Target, human probable carboxypeptidase X1 (CPXM1): TGCPPLGLESLRVSDSRLEASSSQSFGLGPHRGRLNIQSGLEDGDLYDGAWCAEEQDADPWFQVDAGHPTRFSGVITQGRNSVWRYDWVTSYKVQFSNDSRTWWGSRNHSSGMDAVFPANSDPETPVLNLLPEPQVARFIRLLPQTWLQGGAPCLRAEILAC

Starting nanobody (both chains numbered sequentially): EVQLLESGGGEVQPGGSLRLSCAASGFTFSHRAISWYRQAPGKQREWVSRIYSGGVTKYAESVKGRFTISRDNAKNTLYLQMSSLRAEDTAVYYCARHTMPLGYDFDYWGQGTLVTVKP

Co-folded model of the target and the binder:
């Protein structure tokens, strides 16, 4: 039950293995979507503490390449760490792939429909979601479905894998 | 619709005090960093003070110790308490909502309120 972190927080997963559908700026790019990453504290720092998709992105996603077939078991998310603007995702779906081209979703066993995971309600508190069934794949995507009213889809994440 | 409305400007003698207000609507005020800026006639707009979403404050060197920024999140209002006013503080004062420290773009400005410190 206690699958270890894949390594977004620890930097074991390098920046080159993180990708997203869009980013509001480089300082809100997928390399900032790591659990517990913190904003800059100085006005001149060009980065903040989350990945944030562009507001006009109709289908936002955050992607992790594990580099090899991996048994994914859970996801931990946080909102945006920031002194400038609070933002957070409130629900998301999860997809998997072996080639980053063909994707399948995590399913709700009861309904047979894609599972929708409750996410965050503040900037900092981590929220864990265990997948209904672990999936073996190389790539995992988080697909924000809803987020803070009047805000943008922003998150930090860690992936659990056994 | 996002709105920022400044008020509280007026004429004051040197050494006097004024309190400016900025009423915000159309967004979640407590989630955003907001600054005061000012522009004297014929001069560039300059930053005066900022309050961050978490309540930390920052001031331009020219106003430290004389001006105090605060916010009342229940009333969606930003304040600037100005004391020990000097002739060089004469300006139109604006409140502005931030997106990022170096985005340079404010996404909304108020219309401004005039402060005149008599010579």
């Amino acid at each position: 039950t206690g699958c270890p972190p894949l390594g977004l927080e620890s930097l074991r997963v390098s920046d080159s293995r993180l990708e997203a559908s869009s980013s509001q700026s480089f300082g809100l790019g997928p390399h900032r979507g790591r659990l517990n990453i913190q904003s800059g504290l100085e006005d001149g720092d060009l980065y903040d503490g989350a990945w944030c998709a562009e507001e006009q992105d109709a289908d936002p996603w955050f992607q992790v390449d594990a580099g090899h077939p991996t048994r994914f078991s859970g996801v931990i998310t946080q909102g945006r760490n920031s002194v400038w603007r609070y933002d957070w995702v409130t629900s998301y779906k999860v997809q998997f792939s072996n080639d980053s081209r063909t994707w399948w979703g995590s399913r709700n066993h009861s309904s047979g429909m894609d599972a929708v995971f409750p996410a965050n309600s503040d900037p900092e508190t981590p929220v864990l979601n265990l997948l209904p069934e672990p999936q073996v794949a190389r790539f995992i995507r988080l697909l924000p479905q809803t987020w803070l009213q009047g805000g943008a889809p922003c998150l930090r994440a860690e992936i659990l894998a056994c | 619709e996002v709105q920022l409305l400044e008020s509280g400007g007026g004429e004051v003698q040197p050494g006097g005090s004024l309190r400016l207000s900025c009423a915000a609507s159309g967004f979640t005020f407590s989630h955003r960093a907001i600054s005061w800026y000012r522009q004297a006639p014929g001069k560039q707009r300059e930053w005066v003070s900022r309050i961050y979403s978490g309540g930390v404050t920052k001031y331009a060197e020219s106003v430290k110790g004389r001006f105090t920024i605060s916010r009342d999140n229940a009333k969606n209002t930003l304040y600037l308490q100005m004391s020990s006013l000097r002739a060089e503080d004469t300006a139109v004062y604006y409140c502005a909502r931030h997106t990022m420290p170096l985005g340079y773009d404010f996404d909304y400005w108020g219309q401004g309120t005039l402060v005149t410190v008599k010579p």

All structures and outcomes here are computed predictions, and experiments might show otherwise.

## Variant 1: M100V

Binder M100, in CDR3, rests against target L28 and D48. Would M100V make the complex more or less stable?

Prediction: Less stable. The binder no longer settles into a reliable pose, perhaps because short, branched valine lacks methionine's reach. The starting sequence remains the working design.

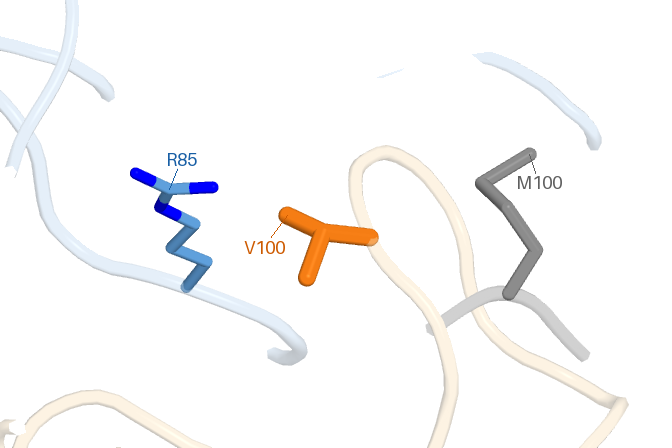
M100V near target R85, binders superimposed, with the old side chain gray, the new one orange and the target blue. Each close-up shows one of several predicted models, with close polar atoms joined by dashes; the description keeps to bonds found in a majority of the models.

## Variant 2: V56R

Binder V56, in CDR2, has no lasting contact with the target. Is V56R an upgrade?

Prediction: Yes, an upgrade. Arginine hydrogen-bonds to the target's L41 backbone, and binder G54 gains a backbone hydrogen bond to target Y86. The long side chain probably helps by reaching a partner that valine cannot. V56R joins the working design.

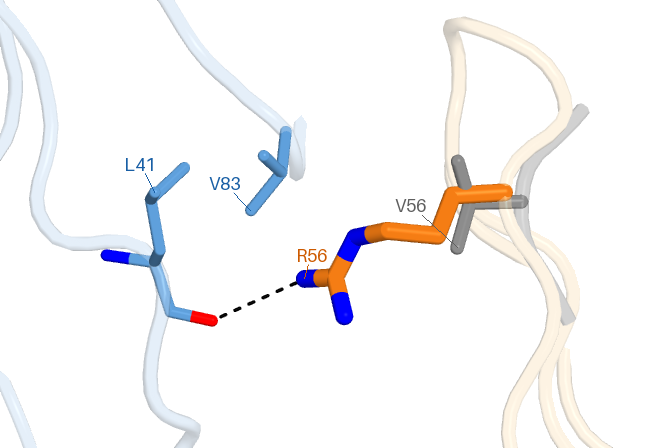
V56R with target L41 and V83.

## Variant 3: A33L, S53Y, M100L

Binder A33 (CDR1) lies against target W84, their backbones hydrogen-bonded. Binder S53 (CDR2) bonds to the backbone of target S82 and V83 and touches Y86, while M100 now meets target Q24, L28 and R85. Do A33L, S53Y and M100L improve recognition?

Prediction: No, recognition worsens sharply. No dependable pose emerges. Bulkier side chains may crowd the closely paired backbones, though no single swap can be blamed. None is kept.

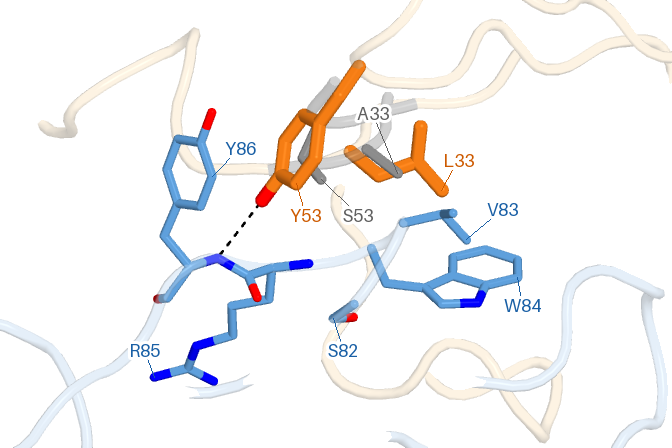
S53Y and A33L with target S82 through Y86.

## Variant 4: R50H

Binder R50, in CDR2, forms a salt bridge with target D43 and leans on W84. With R50H, would the complex be more or less stable?

Prediction: Much less stable. The binder's placement becomes uncertain. Histidine, shorter and mostly neutral, probably cannot sustain the salt bridge. R50 stays.

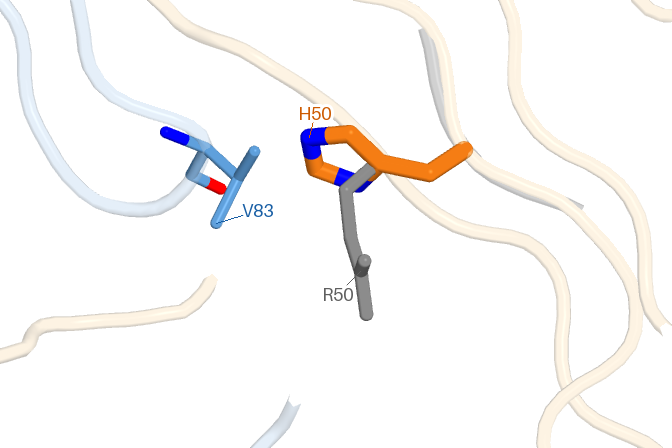
R50H with target V83, binders superimposed.

## Variant 5: R50W, Y52R

Like R50, binder Y52 in CDR2 engages target D43 and W84, hydrogen-bonding to the former; it also touches V83. Is R50W with Y52R an upgrade?

Prediction: No, a large downgrade. The complex has no well-defined arrangement. The pair still offers an arginine and an aromatic ring, suggesting that their exact placement matters. Both swaps are dropped.

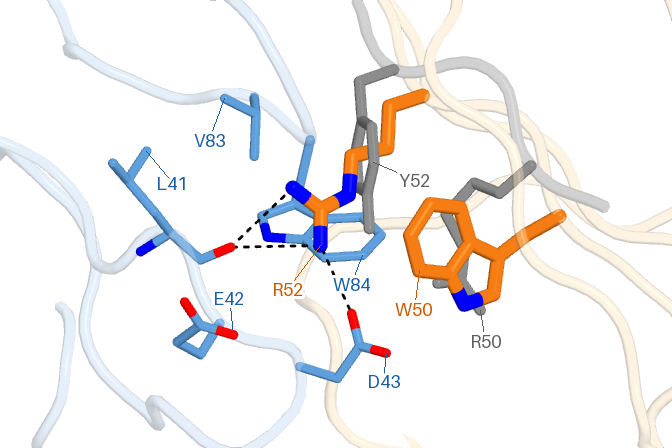
Y52R and R50W with target L41, E42, D43, V83 and W84.

## Variant 6: R32Y, S53T, M100F

Binder R32 (CDR1) sits against target R85, another positive charge. S53 holds the target backbone at S82 and V83, and M100 touches target Q24, L28 and R85. Do R32Y, S53T and M100F improve recognition?

Prediction: Yes, recognition improves greatly. Y32 lies against R85 without the repulsion. T53 keeps serine's hydrogen bonds and adds packing with target V83 and W84. F100 finds no steady partner, and binder G54 loses its bond to target Y86. Charge relief and closer packing may both contribute. All three swaps enter the working design.

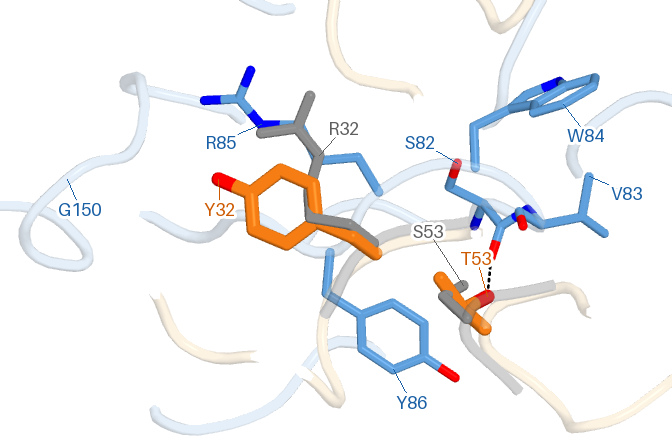
S53T and R32Y with target S82 through Y86 and G150.

## Variant 7: T99M

Binder T99, in CDR3, only grazes target R85. If T99M went in, would the complex be more or less stable?

Prediction: About equally stable. Methionine merely brushes target R80 and R85, and presumably offers their charges little. Binder F100 gains contact with target S25, and P101 with target Y47 and D48, without net benefit. The swap is not kept.

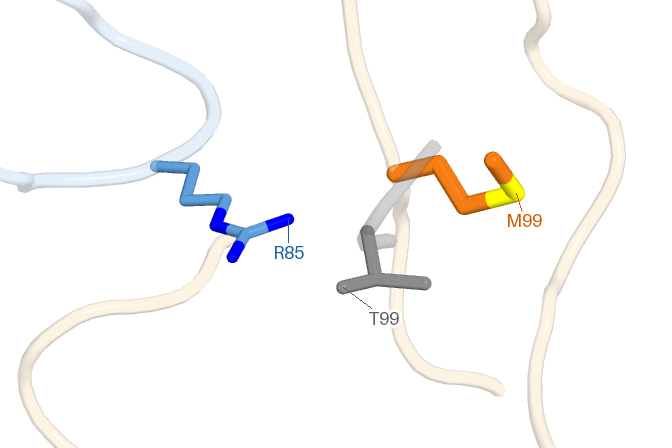
T99M with target R85.

## Variant 8: Y32R, A33V, F100M

Binder Y32 rests on target R85, A33 pairs with the backbone of target W84, and F100 lacks a steady contact. Is combining Y32R, A33V and F100M an upgrade?

Prediction: No, a steep downgrade. The binder cannot be placed reliably. Renewed repulsion from R85 and crowding beside W84 are plausible causes, but cannot be separated here. The working design is unchanged.

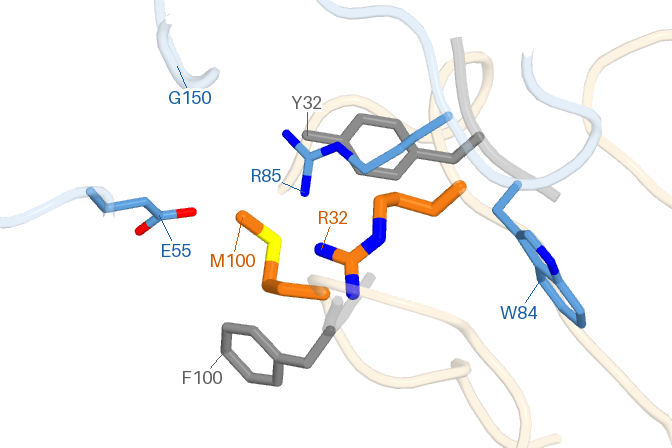
F100M and Y32R with target E55, W84, R85 and G150.

## Variant 9: T53S

Binder T53 bonds to the backbone of target S82 and V83 and nestles against V83, W84 and Y86. Does T53S improve recognition?

Prediction: No, recognition worsens. Serine keeps the hydrogen bonds but loses the packing with V83 and W84. New contacts, including backbone bonds from binder S53 and G54 to target Y86, do not compensate. Threonine's methyl group appears to fill useful space, and T53 stays.

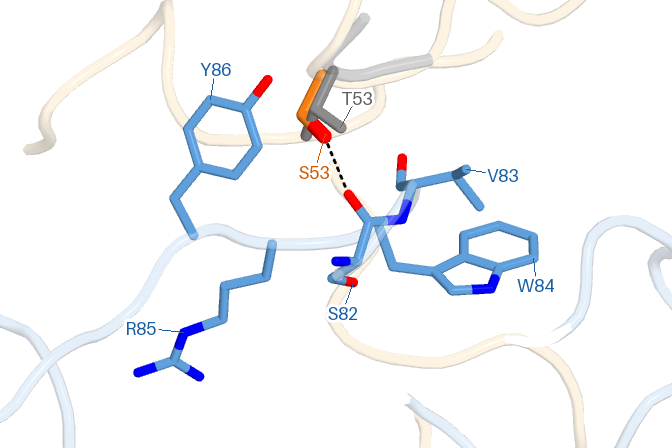
T53S with target S82 through Y86.

## Variant 10: H31W

Binder H31, in CDR1, shares a backbone hydrogen bond with target Y86 and touches Y86, W88 and L148. Would H31W leave the complex more or less stable?

Prediction: Less stable. Tryptophan keeps the same partners, while binder F100 and L102 pick up target W84 and G44, respectively. These contacts do not explain the decline. H31 stays.

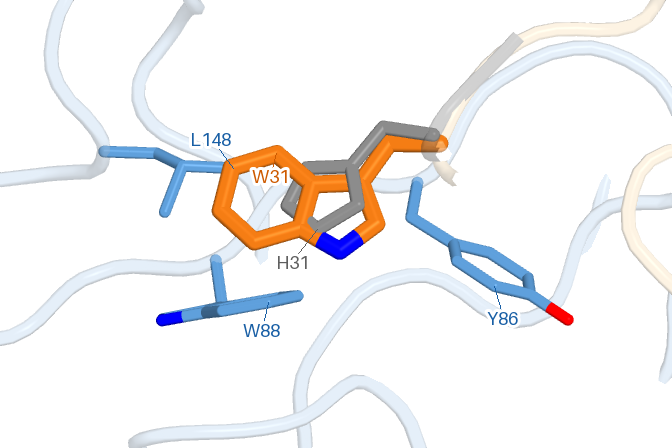
H31W with target Y86, W88 and L148.

## Variant 11: T99E

Binder T99 still makes only glancing contact with target R85. Is T99E an upgrade?

Prediction: Yes, an upgrade. Glutamate forms a salt bridge with R85. Binder F100 gains target W84, and L102 trades target L46 for D43 and W84. Since uncharged methionine brings no benefit here, the negative charge is the likely reason. T99E joins the working design.

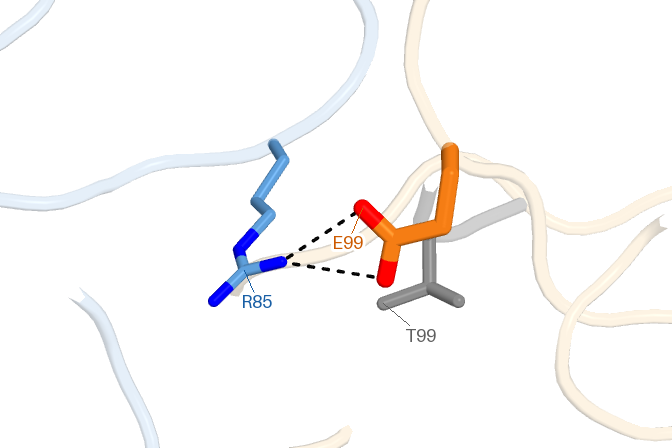
T99E with target R85.

## Variant 12: Y32Q, R56V, F100H

Binder Y32 contacts target R85, and R56 bonds to the target's L41 backbone. F100 now sits among target G27, L28, L46, Y47, D48 and W84. Do Y32Q, R56V and F100H improve recognition?

Prediction: No, recognition is far worse. The binder shifts: Q32 only skims W84 and R85, V56 and H100 have no lasting partners, and E99 exchanges its salt bridge for a backbone hydrogen bond. Several losses probably add up. None of the swaps is carried forward.

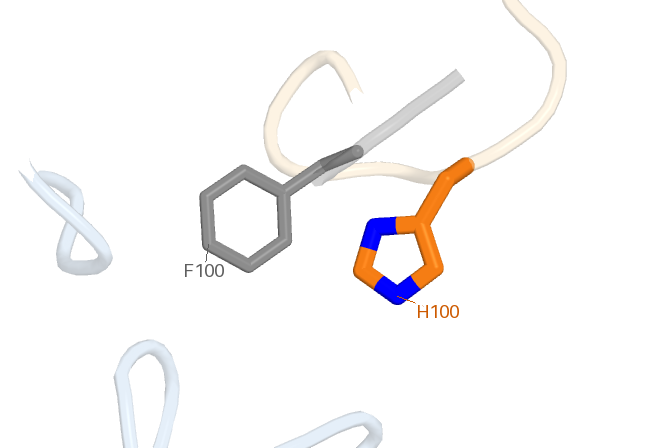
F100H, with the binders superimposed.

## Variant 13: Y52S, T53Y, K58H

In the binder's CDR2, Y52 hydrogen-bonds to target D43, K58 forms a salt bridge with it, and T53 lies along target S82 through Y86. With Y52S, T53Y and K58H, would the complex be more or less stable?

Prediction: Far less stable. No convincing pose remains. The swaps may both deprive D43 of partners and force a ring into threonine's snug space. The working design stands.

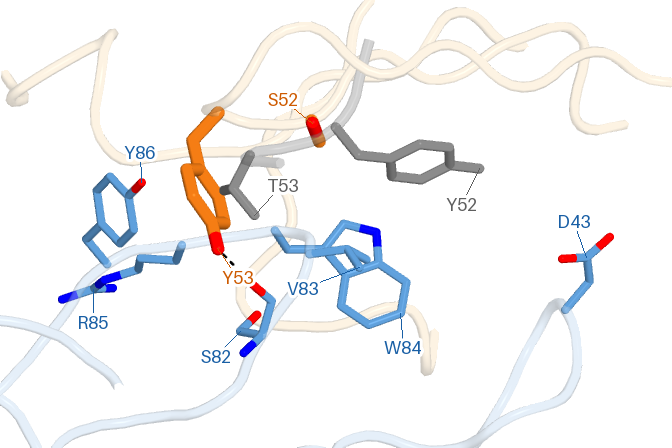
T53Y and Y52S with target D43 and S82 through Y86.

## Variant 14: F100K

Binder F100 fits against a largely nonpolar target patch including L28, L46, Y47 and W84. Is F100K an upgrade?

Prediction: No, a downgrade. Lysine hardly reaches W84, binder L102 loses target D43 and W84, and binder E99 comes near the like-charged target E55. A flexible, charged side chain seems a poor substitute for the ring. F100 stays.

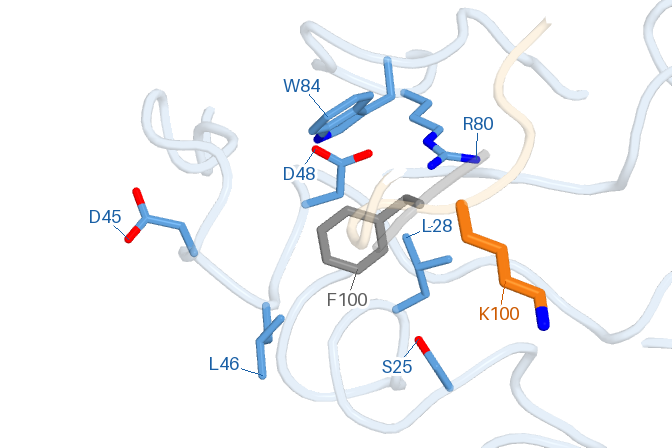
F100K with target S25, L28, D45, L46, D48, R80 and W84.

## What does CPXM1 want from a binder?

The best design carries R32Y, S53T, V56R, T99E and M100F, and is predicted to bind far better than the start: EVQLLESGGGEVQPGGSLRLSCAASGFTFSHYAISWYRQAPGKQREWVSRIYTGGRTKYAESVKGRFTISRDNAKNTLYLQMSSLRAEDTAVYYCARHEFPLGYDFDYWGQGTLVTVKP

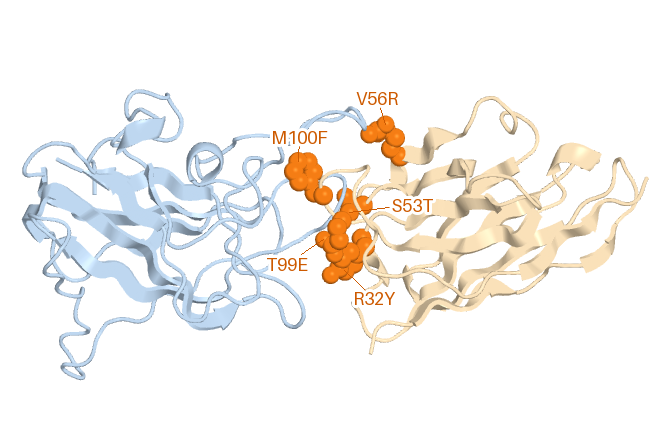
The final complex, with the target pale blue, the binder pale orange and side chains that differ from the start as orange spheres.

The predictions favor a binder that hugs the target's S82–Y86 loop through backbone hydrogen bonds from H31, A33 and T53. Histidine does better than tryptophan at binder position 31, and threonine better than serine at 53. Larger residues at 33 and tyrosine at 53 look unfavorable, though they appear only alongside other swaps.

They also favor matched polar partners: binder R50, Y52 and K58 around target D43, R56 reaching the target's L41 backbone, and acidic E99 with neutral, aromatic Y32 beside target R85. Target W84 is a hub, surrounded by binder residues from all three CDRs, among them the large, nonpolar F100.

The changes to avoid, by these predictions, are replacing binder R50, putting valine or lysine at position 100 and, more tentatively, placing positive charge beside target R85.